Client: What surface of the target does this nanobody cover?

The target is a Mor transcription activator family protein from the Burkholderia cepacia complex: MNLKEVEYLLPRSALTLIAVVGLPATTQLVTKMAGVVFPIPKRKHRAGEARYEELAECVGVEAADSLCYHFGGEILEIPICKAALRELRDREIRSDFDSITKEFSARHAWSKLAIKYHLTSRQIRRILDEPVKLEKEASQLPLI

The starting nanobody is: EVQLVESGGGLVQAGGSLRLSCVASGIDLEDHTLAWYRQPPGNERDWVATIFSTFTLYADSVKGRFTVSRDNAKNTLYLQMNSLEPEDTATYYCWDFDNKIWGQGTLVTVSS

Consultant: It covers a mostly helical surface centered on the target's hydrophobic stretch from Leu15 to Leu23. Binder Phe52 and Ser53 reach target Glu7 on one side, while the nanobody's framework meets target Arg43, Tyr69 and His70. Numbering is sequential along each chain, not by an antibody scheme. All structures and binding changes here come from predictions of each variant's interface, not from measurements.

Client: What does F97R in CDR3 do?

Consultant: It is favored by the calculation and becomes the working design. Phe97 lies against target Ala19 through Gly22. Arginine keeps most of that contact, adds a salt bridge to target Glu62, and hydrogen-bonds to Ser66 and the Val20 backbone. Its long chain apparently spans the nonpolar patch to reach polar partners, although binder Asp46 and Thr50 each lose a hydrogen bond.

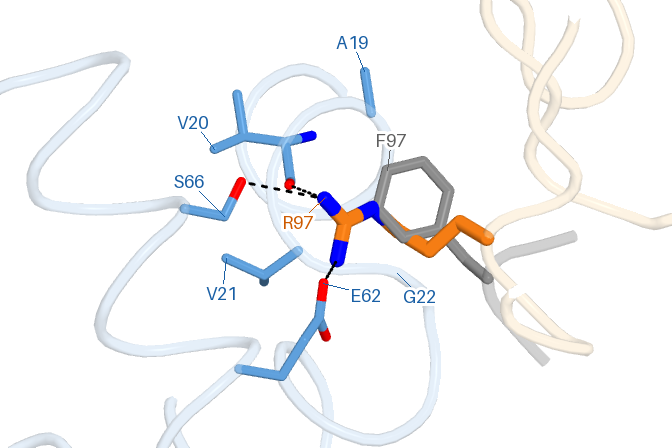
F97R, with the old side chain in gray, the new one in orange, and target residues including Val20, Glu62 and Ser66 in blue. The close-ups each come from a single predicted structure, whose polar contacts are dashed; some don't hold up in repeat predictions, and the text doesn't count them.

Client: How about D31E, F55G and L57Q together?

Consultant: That mutant is a far poorer predicted binder, with no reliable placement on the target. Binder Asp31 pairs with target Lys4, Phe55 covers target Arg12, Leu15, Thr16 and Ala19, and Leu57 also touches Ala19. Losing hydrophobic cover is a plausible cause, but no single mutation can be blamed.

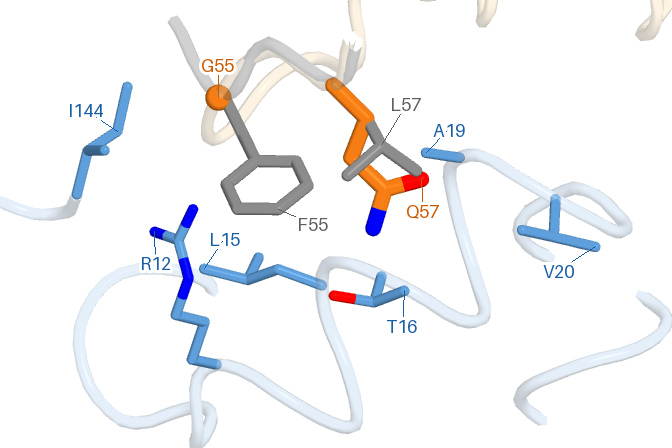
F55G and L57Q, overlaid on the earlier pose near target Arg12, Leu15, Thr16 and Ala19.

Client: And S53D in CDR2?

Consultant: The calculation strongly disfavors it. Ser53 hydrogen-bonds to target Lys4 and Glu7, whereas the mutant finds no convincing fit. Aspartate might suit the lysine, but it probably repels the glutamate.

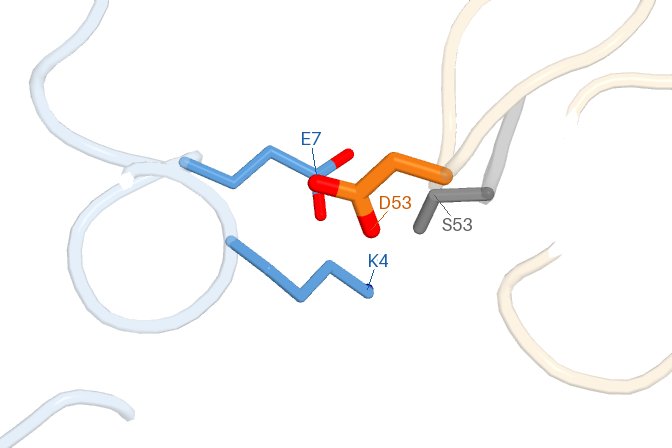
S53D, overlaid on the earlier pose beside target Lys4 and Glu7.

Client: What happens with R97H?

Consultant: Predicted binding is much poorer, and the binder's position becomes uncertain. Histidine is shorter than arginine and mostly uncharged, so it probably cannot reproduce the links to target Glu62 and Ser66.

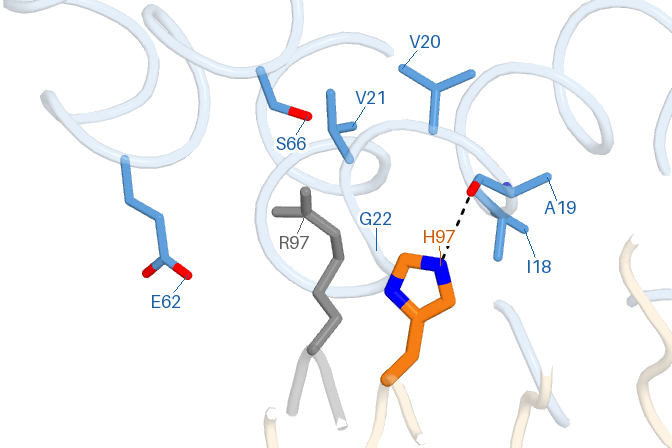
R97H with target Val20, Glu62 and Ser66.

Client: And R97Y?

Consultant: It is also heavily disfavored, leaving no dependable complex. Tyrosine cannot form arginine's salt bridge with target Glu62. That is only a partial explanation, since the similar phenylalanine sits against the target in the starting design.

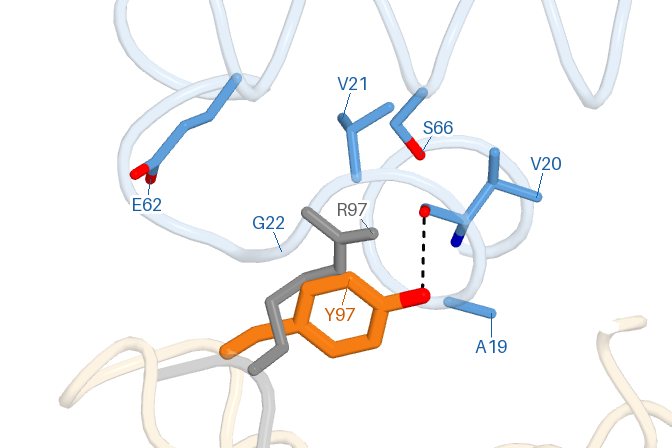
R97Y beside target Ala19 through Gly22, Glu62 and Ser66.

Client: What about F52M in CDR2?

Consultant: This is a much poorer predicted binder. The Phe52 ring rests against target Lys4, Glu7, Leu15 and Ile18, and the mutant has no well-defined binding mode. Methionine is hydrophobic too, but its thin, flexible chain probably fills this site less well than a broad ring.

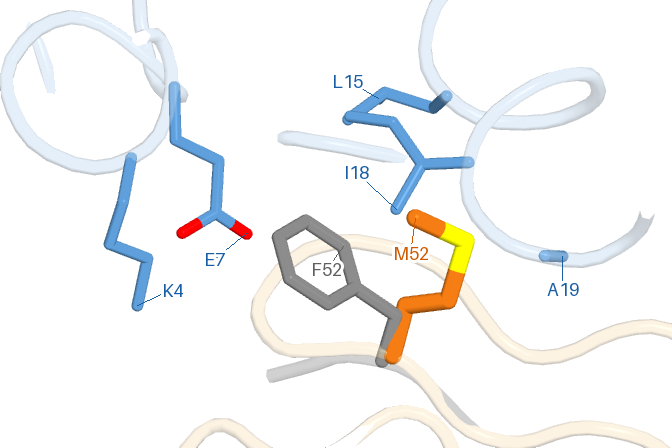
F52M, overlaid on the earlier pose among target Lys4, Glu7, Leu15 and Ile18.

Client: How does T50V fare?

Consultant: It is strongly disfavored, with no trustworthy arrangement of the two chains. In the working design, Thr50 of CDR2 simply touches target Ala19, which the similarly sized valine should manage, so the contacts do not explain this. The hydroxyl may matter, as it bonds to the Ala19 backbone in the starting design.

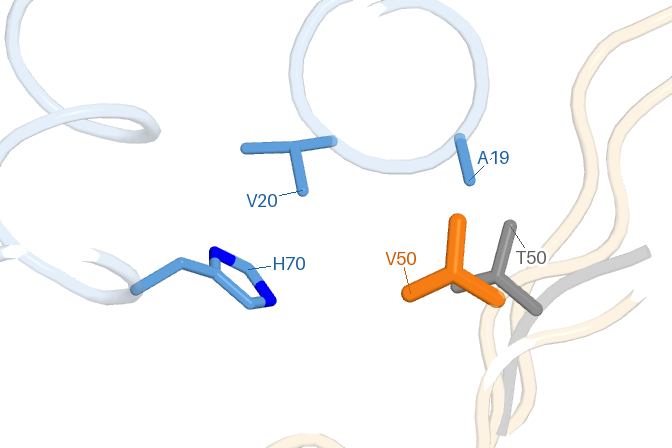
T50V, overlaid on the earlier pose near target Ala19, Val20 and His70.

Client: What does R97V give?

Consultant: A far poorer predicted binder that cannot be placed with confidence. Valine matches the nonpolar character of target Val20 and Val21, but it is probably too short to reach Glu62 and Ser66, and its side chain cannot bond to either.

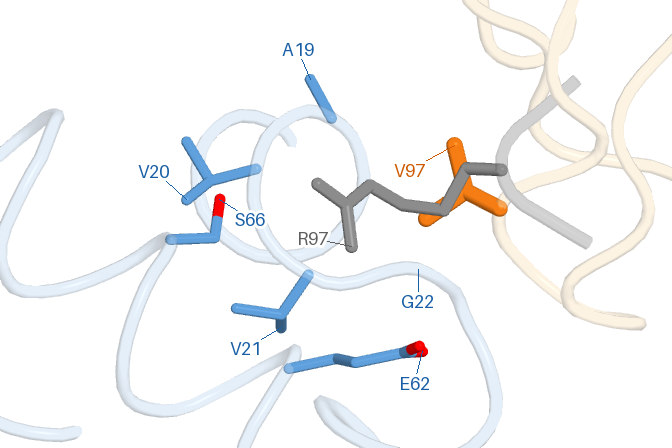
R97V with target Val20, Val21, Glu62 and Ser66.

Client: And T56L in CDR2?

Consultant: The calculation disfavors it. Neither threonine nor leucine makes a lasting target contact here. Binder Asp31 loses its packing against target Lys4, which could reflect an indirect shift in the loops, but the cause is unclear.

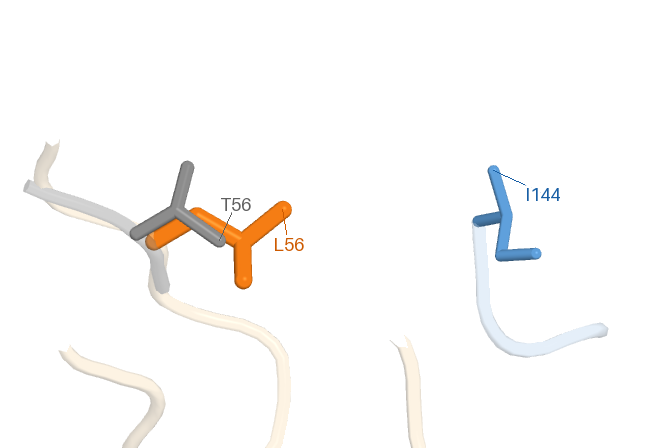
T56L with target Ile144.

Client: What comes of F52W?

Consultant: It is a better predicted binder and becomes the working design, alongside F97R. Tryptophan keeps the contacts with target Lys4, Glu7, Leu15 and Ile18 and extends to Leu23. Given the methionine result, this site seems to prefer a large aromatic face. Elsewhere, binder Thr33 gains a hydrogen bond to the target's Ile18 backbone, while binder Glu44 loses its salt bridge to target Arg43.

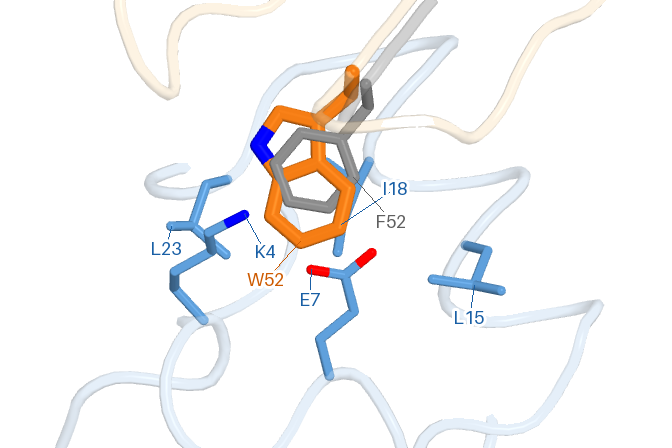
F52W among target Lys4, Glu7, Leu15, Ile18 and Leu23.

Client: What about H32S, S53N and R97W together?

Consultant: The combination is favored, and all three enter the working design. Position 32 in CDR1 has no persistent target contact before or after. Asn53 keeps serine's hydrogen bond to target Glu7, adds one to the Lys4 backbone, and lies against both residues. Trp97 gives up arginine's salt bridge and hydrogen bonds but spreads across target Val20, Val21, Gly22, Glu62, Ala63 and Ser66. Binder Thr33 also moves its hydrogen bond from the backbone of target Ile18 to that of Leu23.

Tryptophan may share a reach with arginine that the shorter residues lack, though the gain cannot be assigned to any one mutation.

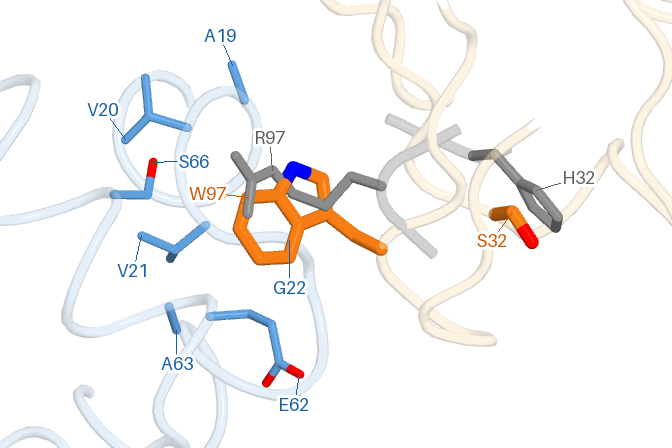
R97W and H32S, with target Val20, Val21, Gly22, Glu62, Ala63 and Ser66.

Client: How does the mutant with N53K, F55V and K100V do?

Consultant: Its predicted binding is far poorer, and no clear docking emerges. Lysine displaces the asparagine bonded to target Lys4 and Glu7. Val55 offers less surface to target Arg12, Leu15 and Ala19, and Val100 in CDR3 cannot keep lysine's salt bridge to target Glu62. Any of these could contribute.

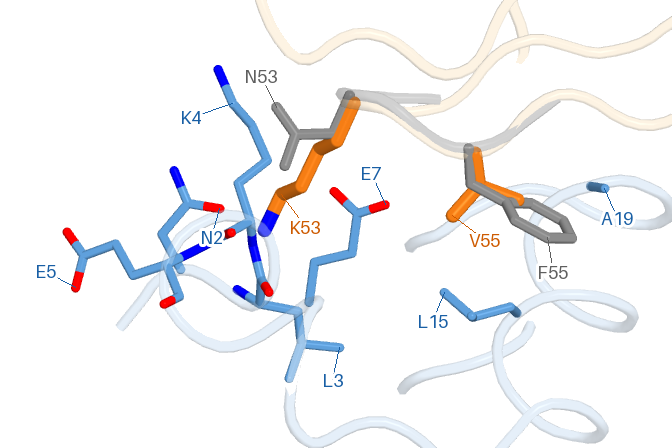
F55V and N53K, overlaid on the earlier pose near target Lys4, Glu7, Leu15 and Ala19.

Client: And D31E alone, in CDR1?

Consultant: The calculation is essentially indifferent, so the working design keeps Asp31. Either acid forms the salt bridge to target Lys4, and a new hydrogen bond from the backbone of binder Glu30 to that lysine brings no evident benefit. This points toward F55G or L57Q in the earlier triple mutant, although the background differs.

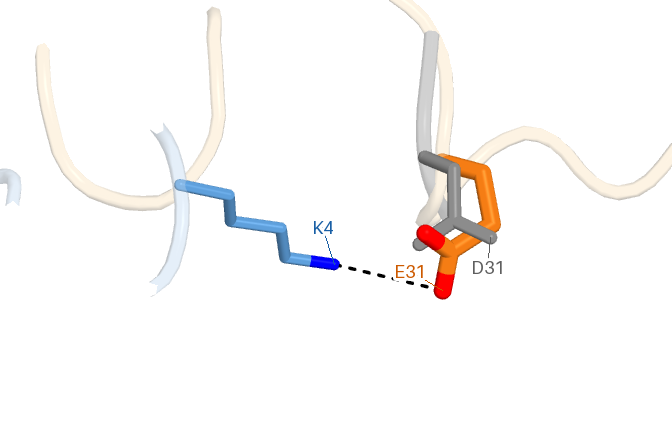
D31E beside target Lys4.

Client: What does T33Q do in the same loop?

Consultant: It is sharply disfavored. Thr33 nestles against target Ile18 and Gly22 and hydrogen-bonds to the Leu23 backbone, while the mutant has no credible bound position. Glutamine can form hydrogen bonds too, but is probably too long for such a close approach.

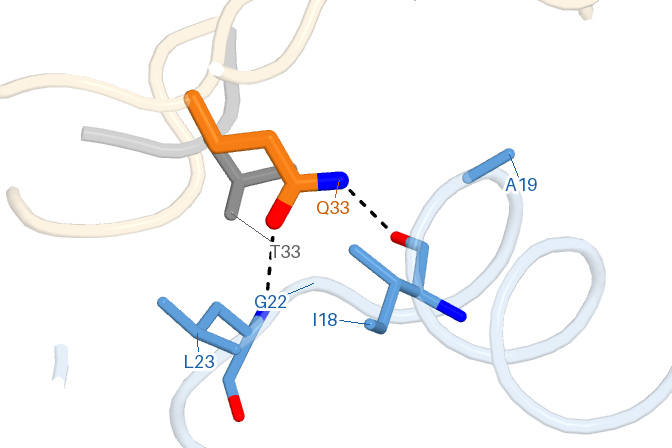
T33Q with target Ile18, Ala19, Gly22 and Leu23.

Client: And T50R?

Consultant: That makes a much poorer predicted binder, with its orientation unresolved. In this working design, Thr50 both touches target Ala19 and bonds to its backbone. Arginine would probably crowd that spot and put a charge against nonpolar residues.

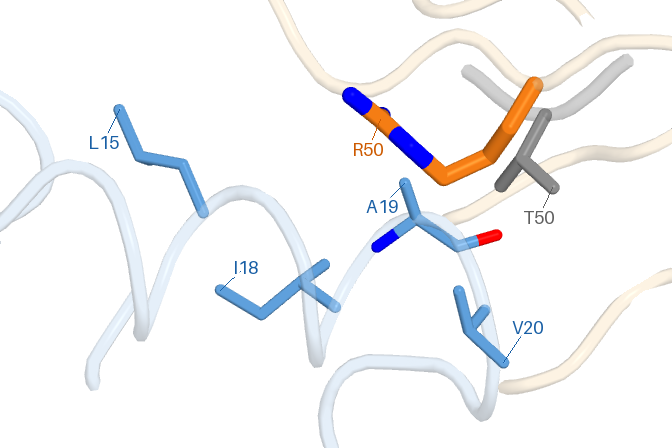
T50R near target Leu15, Ile18, Ala19 and Val20.

Client: What about T54N, F55Y and K100R together?

Consultant: The calculation strongly disfavors them. Thr54 in CDR2 bonds to target Glu7 through both backbone and side chain, whereas Asn54 only grazes it. Tyr55 retains target Leu15 but loses Arg12, Ala19 and a backbone hydrogen bond to Glu7. Arg100 keeps the salt bridge with target Glu62 and adds a bond to the Val59 backbone. Binder Asp46 and Trp47 also lose hydrogen bonds to target Tyr69, as does binder Asn53 to target Lys4. The weakened network around Glu7 may be responsible, but these mutations are not separated.

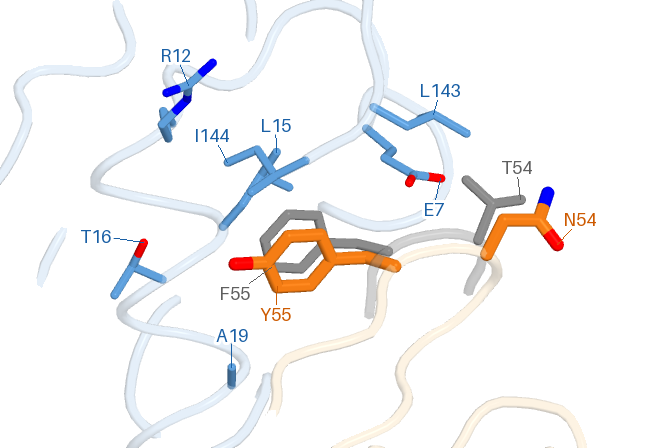
F55Y and T54N with target Glu7, Arg12, Leu15 and Ala19.

Client: Which design comes out best overall?

Consultant: The one carrying H32S, F52W, S53N and F97W relative to the start. It is a far better predicted binder than the original, with a confidently modelled interface.

Its sequence is: EVQLVESGGGLVQAGGSLRLSCVASGIDLEDSTLAWYRQPPGNERDWVATIWNTFTLYADSVKGRFTVSRDNAKNTLYLQMNSLEPEDTATYYCWDWDNKIWGQGTLVTVSS

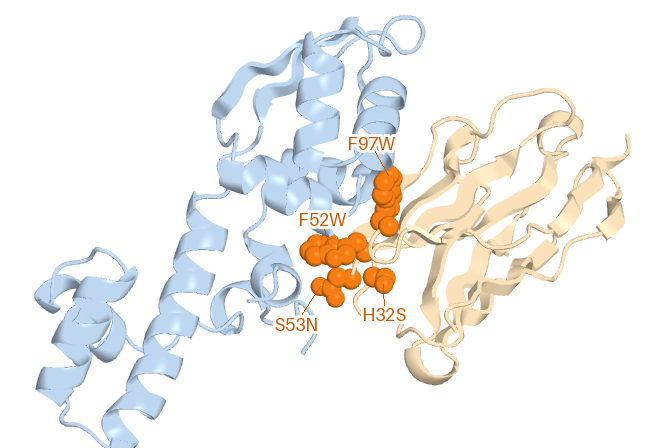
The whole final complex, with the target in pale blue, the binder in pale orange, and side chains that differ from the start as orange spheres.

Client: So what does this target want from a binder?

Consultant: The predictions favor large side chains on either side of its hydrophobic stretch. At binder position 52, that means a broad aromatic, preferably tryptophan, against target Leu15, Ile18 and Leu23. At 97, it means reaching from target Val20 to Glu62 and Ser66, as arginine does, or tryptophan with its accompanying mutations. Between them, the predictions favor small threonines at 33 and 50 that bond to the target's backbone.

Around that core, the favored design has neutral hydrogen-bonding residues at 53 and 54 facing target Glu7, phenylalanine at 55 over target Leu15, either acid at 31 for target Lys4, and lysine at 100 for target Glu62. The evidence for 54, 55 and 100 comes only from combined mutations.

The predictions argue against aspartate at 53, methionine at 52, histidine, tyrosine or valine at 97, long side chains at 33 or 50, and valine at 50. They also disfavor leucine at 56, even though that position has no regular contact with the target.